User: The target is a STAS/SEC14 domain-containing protein from Sphingomonadaceae. Its site centres on the N-terminal strand and a neighbouring helix, and the binder is a nanobody.

Target sequence: MFELSYDPKRVLLHVVQRGYWSLPVFRDFEAAFLKIHAEIRRTHRHYRVLADCRDYAVQSAEVGEAFASLFTKLMAENHGHYAILAASALNKLQAKRAIPQPNVQVFTDQDAAMAWLFEPGSLPD

Starting nanobody: QVQLVESGGGMVQPGGSLRLSCAASGVISLNAKESWVRRAPGKGPEWVSTIRVFEGDTSYADSVKGRFTISRDNAKNTLYLQMNSLKPEDTALYYCARTDTSESWGEKTHWGQGTQVTVSS

Modelled complex:
């Protein structure tokens, strides 16, 4: 299960990811994300993302590889701050090791994630 | 939260044109829809047109097809209704509405205050 919503005033995409996904669910998510990515970028080169993954299960290797491919495509174009909310410190450490992009950071504290998302330089020129 | 403010209403002769605007603010769900609904004197609310905010597909009531065009400028976060070939029957208070959905809270609809359109000789 996933939800996407966009705040145009703050140039912030809010993503919620929950549960264990089949590949079809991932493909629906991928299509939705690529669509809103393109729409936002008609007016902004970069945008902020808050990805709430606190209820997101560990995924299969197949879905995990598909995510890595999607992230590579998205991060080639979007250099805005991308914050991931994880449920625990262990999940935070594992996620950070898997996602080396410098504009991506993992948090367990939502307030810390929000503060980082709006720091100077969070939307590069 | 979500706020909607209509403008562009007024008086116009039959056959004339008007463009209504609805300035939106607040967070927009991926599946958000925005609609125009009108209320004519002595009648209940009548759905006019809907656009899906991010998908861009549109739909219209039969009574306005070919005469009205709904559109949205996502950069300005503004919904429009271009009304052409206006008839006295189009006289109504026109509202914009936004429906957002979420698994956690279901479906919420927000309404503007309305803008008056009057078509008369």
């Amino acid at each position: 299960m996933f939800e996407l919503s966009y705040d145009p005033k703050r140039v912030l995409l809010h993503v919620v990811q929950r549960g264990y996904w089949s590949l079809p669910v991932f493909r629906d998510f991928e299509a939705a994300f690529l669509k809103i990515h393109a729409e936002i970028r008609r007016t902004h080169r970069h945008y902020r993302v808050l990805a709430d993954c606190r209820d997101y299960a560990v995924q299969s290797a197949e879905v995990g590889e598909a995510f890595a491919s999607l992230f590579t495509k998205l991060m080639a174009e979007n250099h805005g701050h991308y914050a991931i909310l994880a449920a625990s410190a262990l999940n935070k450490l594992q996620a950070k090791r898997a996602i080396p992009q410098p504009n991506v950071q993992v948090f367990t504290d939502q307030d810390a994630a929000m503060a980082w998302l709006f720091e100077p330089g969070s939307l590069p020129d | 939260q979500v706020q909607l403010v209509e403008s562009g209403g007024g008086m116009v002769q039959p056959g004339g044109s008007l463009r209504l605007s609805c300035a939106a603010s607040g967070v927009i769900s991926l599946n958000a829809k925005e609609s125009w609904v009108r209320r004519a004197p002595g009648k209940g609310p009548e759905w006019v047109s809907t656009i899906r905010v991010f998908e861009g597909d549109t739909s219209y009531a039969d009574s306005v097809k070919g005469r009205f065009t709904i559109s949205r400028d996502n950069a300005k976060n503004t919904l429009y209704l271009q009304m052409n070939s206006l008839k006295p029957e189009d006289t109504a208070l026109y509202y914009c509405a936004r429906t957002d959905t979420s698994e956690s809270w279901g479906e919420k609809t927000h309404w503007g205050q309305g803008t008056q359109v009057t078509v008369s000789s």

How do they meet?

Advisor: Every structure and effect here is computed, with nothing measured in a lab. With each chain numbered sequentially, the binder's CDR1 residues Ile28 and Leu30 form backbone hydrogen bonds with target Tyr6 and Leu4. CDR2 reaches the helix, and CDR3 meets the start of the strand.

User: Taking this as the working design, what does p.Phe54Asn in CDR2 do?

Advisor: It is expected to reduce affinity. Binder Phe54 rests against target Tyr6, Ile36 and Glu39, spanning strand and helix. A small, polar asparagine probably cannot replace that broad surface, though the mutant has no reliable pose to inspect.

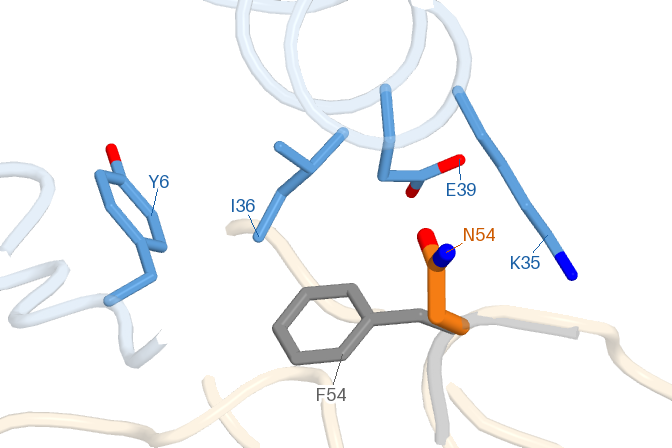
The p.Phe54Asn mutant is overlaid on the earlier pose, with the old side chain gray, the new one orange, and target Tyr6, Lys35, Ile36 and Glu39 blue. Each close-up shows one of several predicted models, with close polar atoms joined by dashes; the description keeps to bonds found in a majority of the models.

User: What about p.Val27Asn, p.Ser29Leu and p.Phe54Val together?

Advisor: This mutant is predicted to bind worse. In the working design's CDR1, Val27 lies against target Asp7, while Ser29 only grazes target Leu4 and Ser5. Losing the Phe54 ring may matter, but the new pose is uncertain and no single mutation can be blamed.

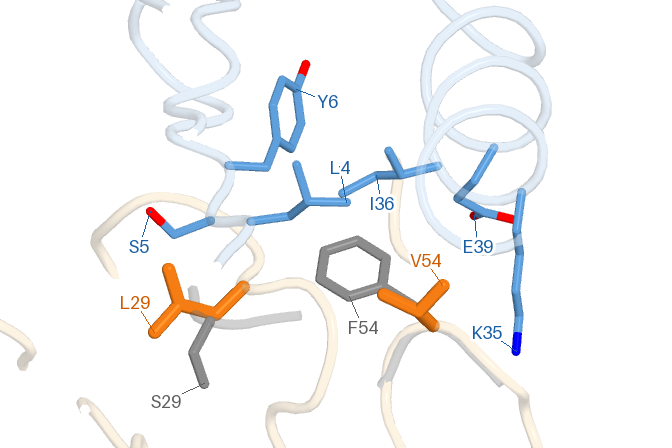
Mutations p.Phe54Val and p.Ser29Leu are overlaid on the earlier pose near target Leu4, Ser5, Tyr6 and Ile36.

User: And p.Ser102His in CDR3?

Advisor: Affinity is expected to fall. Binder Ser102 hydrogen-bonds to target Glu3, and a bulkier ring may not reproduce the short hydroxyl's geometry. The histidine's own contacts cannot be assigned with confidence.

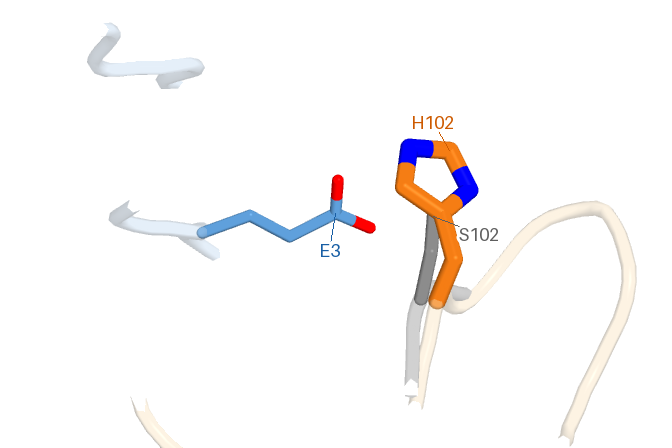
Mutation p.Ser102His is shown beside target Glu3.

User: How does combining p.Ile28Tyr, p.Glu55Thr and p.Glu103Leu fare?

Advisor: It is predicted to bind better and becomes the working design. Binder Glu103 puts a negative charge near target Glu3. Leu103 removes it, still touches target Met1, and adds packing and a backbone hydrogen bond with Glu3. Binder Tyr28 keeps the isoleucine's contacts, while Thr55 still touches target Lys35 but gives up the salt bridge. In the framework, Asn77 gains target Pro8 and Ala75 loses target Thr43. Relief of repulsion is a plausible cause, though this mutant does not isolate it.

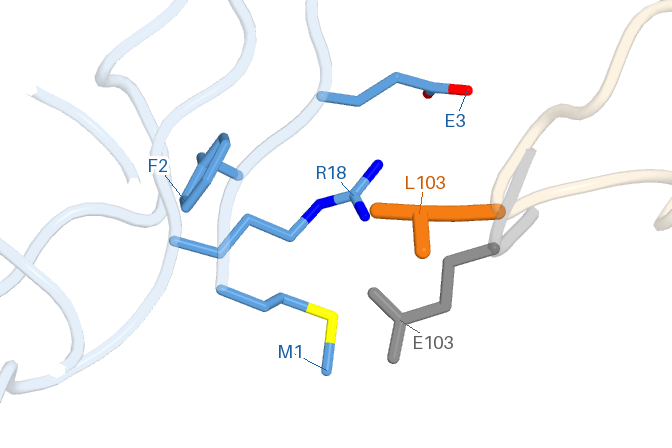
Mutation p.Glu103Leu appears with target Met1, Phe2, Glu3 and Arg18.

User: What happens with p.Phe54Lys?

Advisor: It is expected to reduce affinity greatly. No dependable pose emerges, but a flexible, charged chain seems a poor substitute for a ring against target Tyr6 and Ile36, even with acidic Glu39 nearby.

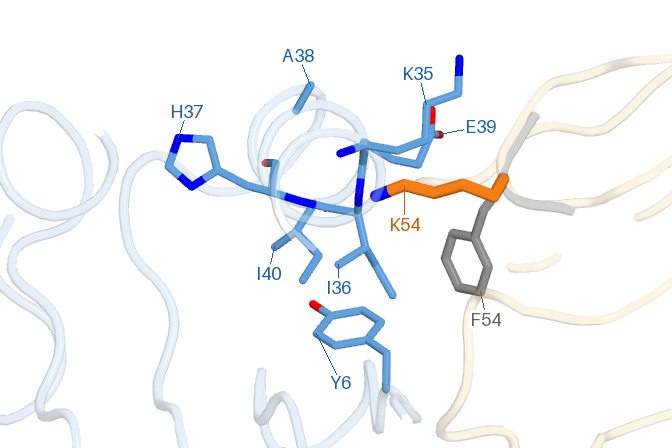
Mutation p.Phe54Lys is overlaid on the earlier pose beside target Tyr6 and Lys35 through Ile40.

User: And p.Phe54Arg?

Advisor: This mutant is predicted to bind far worse, and its placement is uncertain. Arginine has a flat end group, but that group is charged and probably costly to bury where phenylalanine sits.

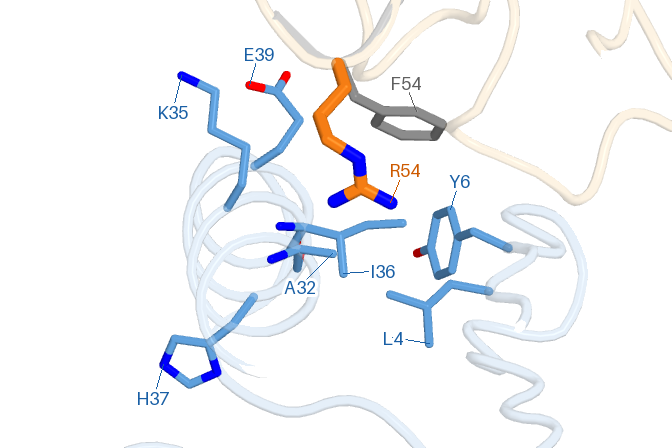
Mutation p.Phe54Arg is overlaid on the earlier pose near target Tyr6, Lys35, Ile36 and Glu39.

User: What does p.Ser29Thr do?

Advisor: A large drop in affinity is expected, with no trustworthy pose. Binder Ser29 hardly meets target Leu4 and Ser5, so its contacts do not explain the loss. Threonine's branching might disturb the shape of CDR1.

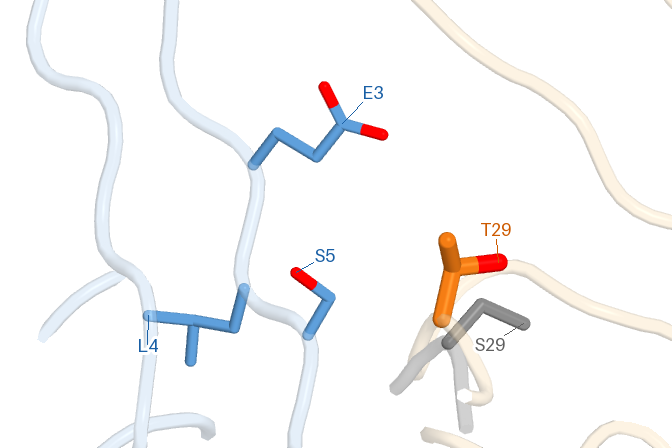
Mutation p.Ser29Thr is shown with target Glu3, Leu4 and Ser5.

User: What about the reversion p.Tyr28Ile?

Advisor: It is expected to enhance affinity, and the working design now carries only p.Glu55Thr and p.Glu103Leu. Either residue bonds to the backbone of target Tyr6 and touches Pro8. Binder Ala75 regains target Thr43, while binder Asn77 leaves Pro8. These contacts do not settle the cause, though isoleucine's preference for an extended backbone may help.

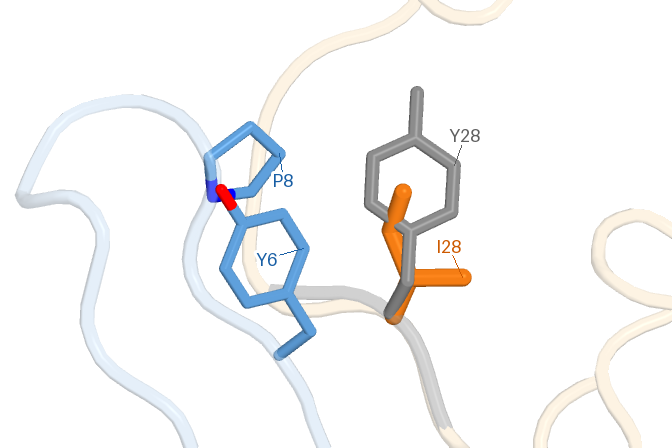
Mutation p.Tyr28Ile appears beside target Tyr6 and Pro8.

User: And p.Ile28Phe?

Advisor: The mutant is predicted to bind much worse. Its pose is too uncertain to say whether the contacts with target Tyr6 and Pro8 survive. Both aromatic residues trail isoleucine here, suggesting that a compact, branched side chain fits better.

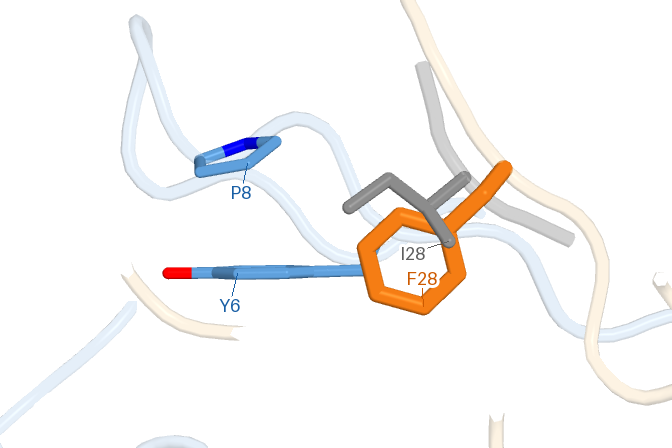
Mutation p.Ile28Phe appears beside target Tyr6 and Pro8.

User: How does p.Ser29Ala fare?

Advisor: It is expected to reduce affinity sharply, leaving no reliable pose. Alanine removes only the hydroxyl from a residue that scarcely reaches the target. Since threonine has a hydroxyl and also loses, serine's size and polarity may matter together.

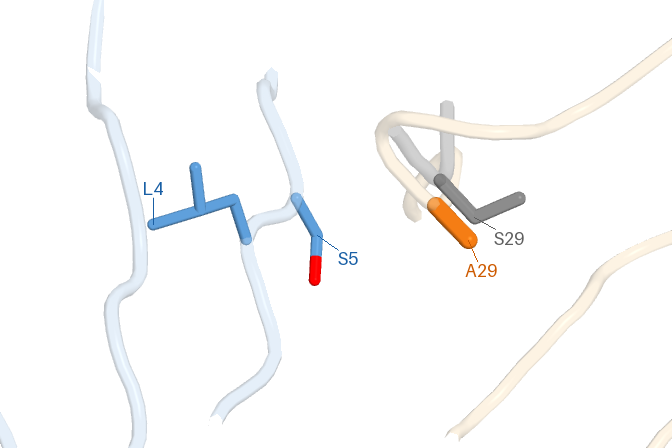
Mutation p.Ser29Ala is shown with target Leu4 and Ser5.

User: What about p.Val27Ile, p.Ser29Gly and p.Thr101Val together?

Advisor: Predicted binding is far worse. Beforehand, binder Val27 contacts target Asp7, and binder Ser29 and Thr101 only brush the strand, the latter at Glu3. The new contacts are uncertain. Glycine could loosen CDR1, but the three effects cannot be separated.

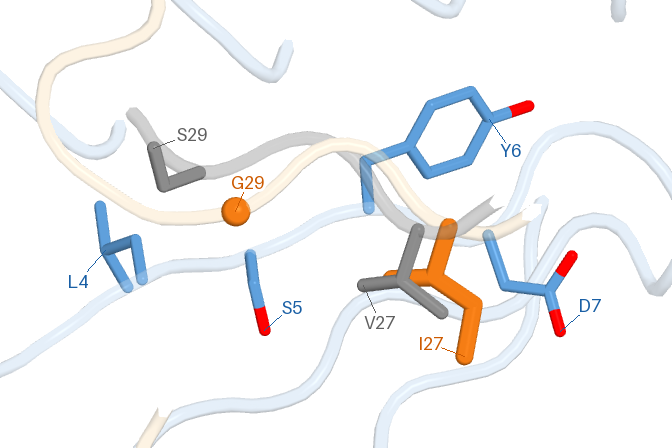
Mutations p.Val27Ile and p.Ser29Gly are overlaid on the earlier pose along target Leu4 through Asp7.

User: What does p.Leu30Phe do?

Advisor: It is expected to enhance affinity greatly and joins the working design. Binder Leu30 touches target Leu4 and Ile36. Phe30 keeps both, along with the backbone bond to Leu4, and also reaches Ala32 and Lys35 on the target helix. The larger ring probably fills the space between strand and helix more completely. Elsewhere, binder Asn77 regains target Pro8, and binder Thr55 loses Lys35.

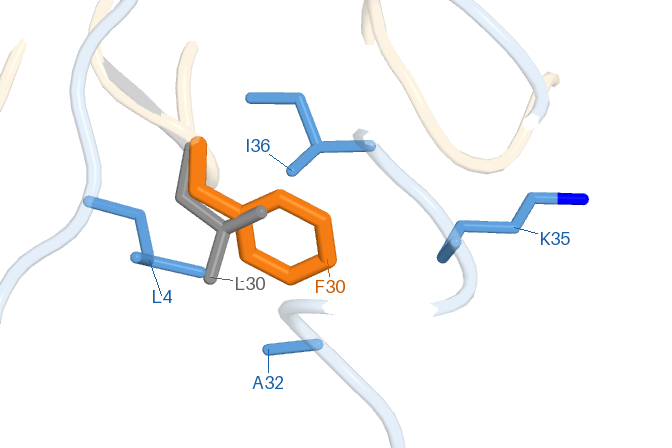
Mutation p.Leu30Phe appears among target Leu4, Ala32, Lys35 and Ile36.

User: And p.Phe30His?

Advisor: This mutant is predicted to bind worse. Binder His30 keeps the backbone pairing, adds another hydrogen bond to the backbone of target Leu4, and touches Phe2, Leu4 and Ala32, but loses Lys35 and Ile36. Binder Val27 and Leu103 gain target Ser5 and Phe2, respectively. Nonpolar packing against the helix appears to be worth more than these additions.

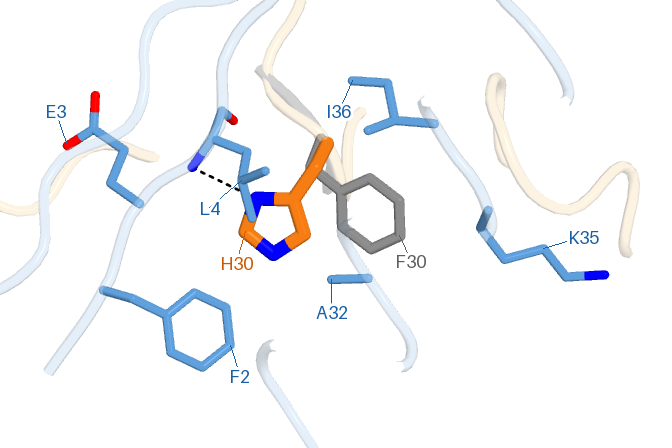
Mutation p.Phe30His is shown with target Phe2, Leu4, Ala32, Lys35 and Ile36.

User: What happens with p.Phe54Tyr?

Advisor: Affinity is expected to fall steeply. Binder Tyr54 retains target Ile36 but loses Tyr6 and Glu39, and the framework contacts with target Thr43 and Pro8 disappear. The added hydroxyl may not fit, forcing the binder to shift.

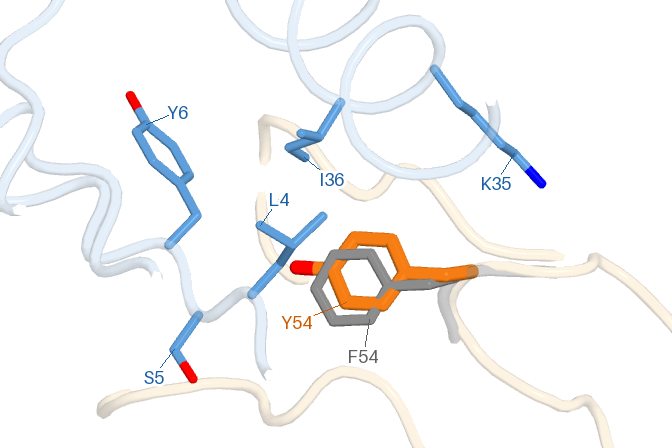
For p.Phe54Tyr, the old binder is overlaid on the new pose near target Leu4, Tyr6, Lys35 and Ile36.

User: How about p.Ser29Lys?

Advisor: It is predicted to bind worse. Unlike serine, binder Lys29 lies against target Glu3 and Ser5 and forms a salt bridge with Glu3. Binder Val27 gains Ser5, while binder Asn77 loses target Pro8. The new charge pair may not repay a disturbance to the loop.

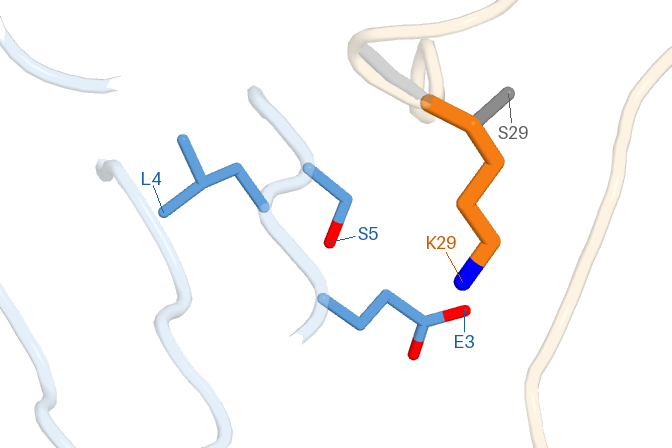
Mutation p.Ser29Lys appears with target Glu3, Leu4 and Ser5.

User: And p.Ser29Arg?

Advisor: This is also expected to reduce affinity. Binder Arg29 makes a salt bridge with target Glu3 that serine lacks, and binder Asn74 gains packing against target Glu39, but binder Asn77 again loses Pro8. Loop fit may matter more here than added contacts.

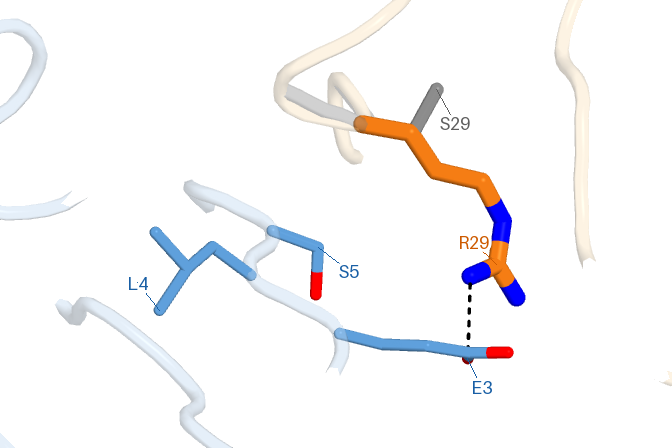
Mutation p.Ser29Arg appears with target Glu3, Leu4 and Ser5.

User: Which design comes out best overall?

Advisor: The one carrying p.Leu30Phe, p.Glu55Thr and p.Glu103Leu. It is predicted to bind far better than the start, with a confidently modelled interface.

Final sequence: QVQLVESGGGMVQPGGSLRLSCAASGVISFNAKESWVRRAPGKGPEWVSTIRVFTGDTSYADSVKGRFTISRDNAKNTLYLQMNSLKPEDTALYYCARTDTSLSWGEKTHWGQGTQVTVSS

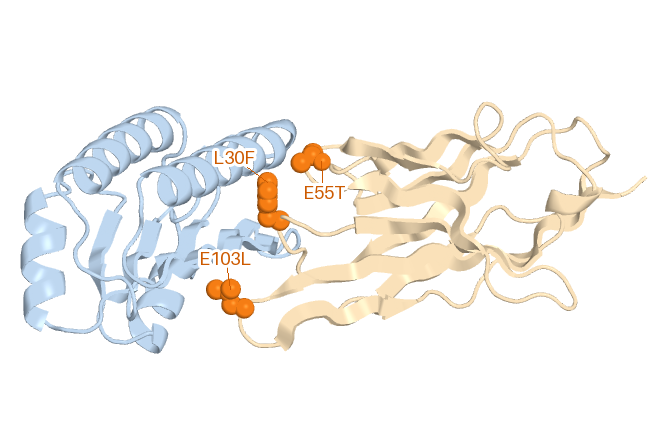
The whole final complex shows the target in pale blue and the binder in pale orange, with side chains that differ from the start as orange spheres.

User: What does this target want from a binder?

Advisor: The predictions favor backbone pairing with its N-terminal strand through binder positions 28 and 30, with isoleucine at 28 and serine at 29. They favor phenylalanine at both 30 and 54, bridging strand and helix. Near target Glu3, they favor a small hydrogen-bonding serine at binder position 102 and, less certainly, a nonpolar residue over an acid at 103. Binder Val27, Asn74, Ala75 and Asn77 supply supporting contacts with target Asp7, Glu39, Thr43 and Pro8, respectively.

They disfavor polar or charged replacements for either phenylalanine, even tyrosine at 54, as well as aromatic rings at 28 and replacing Ser29, even to gain a salt bridge.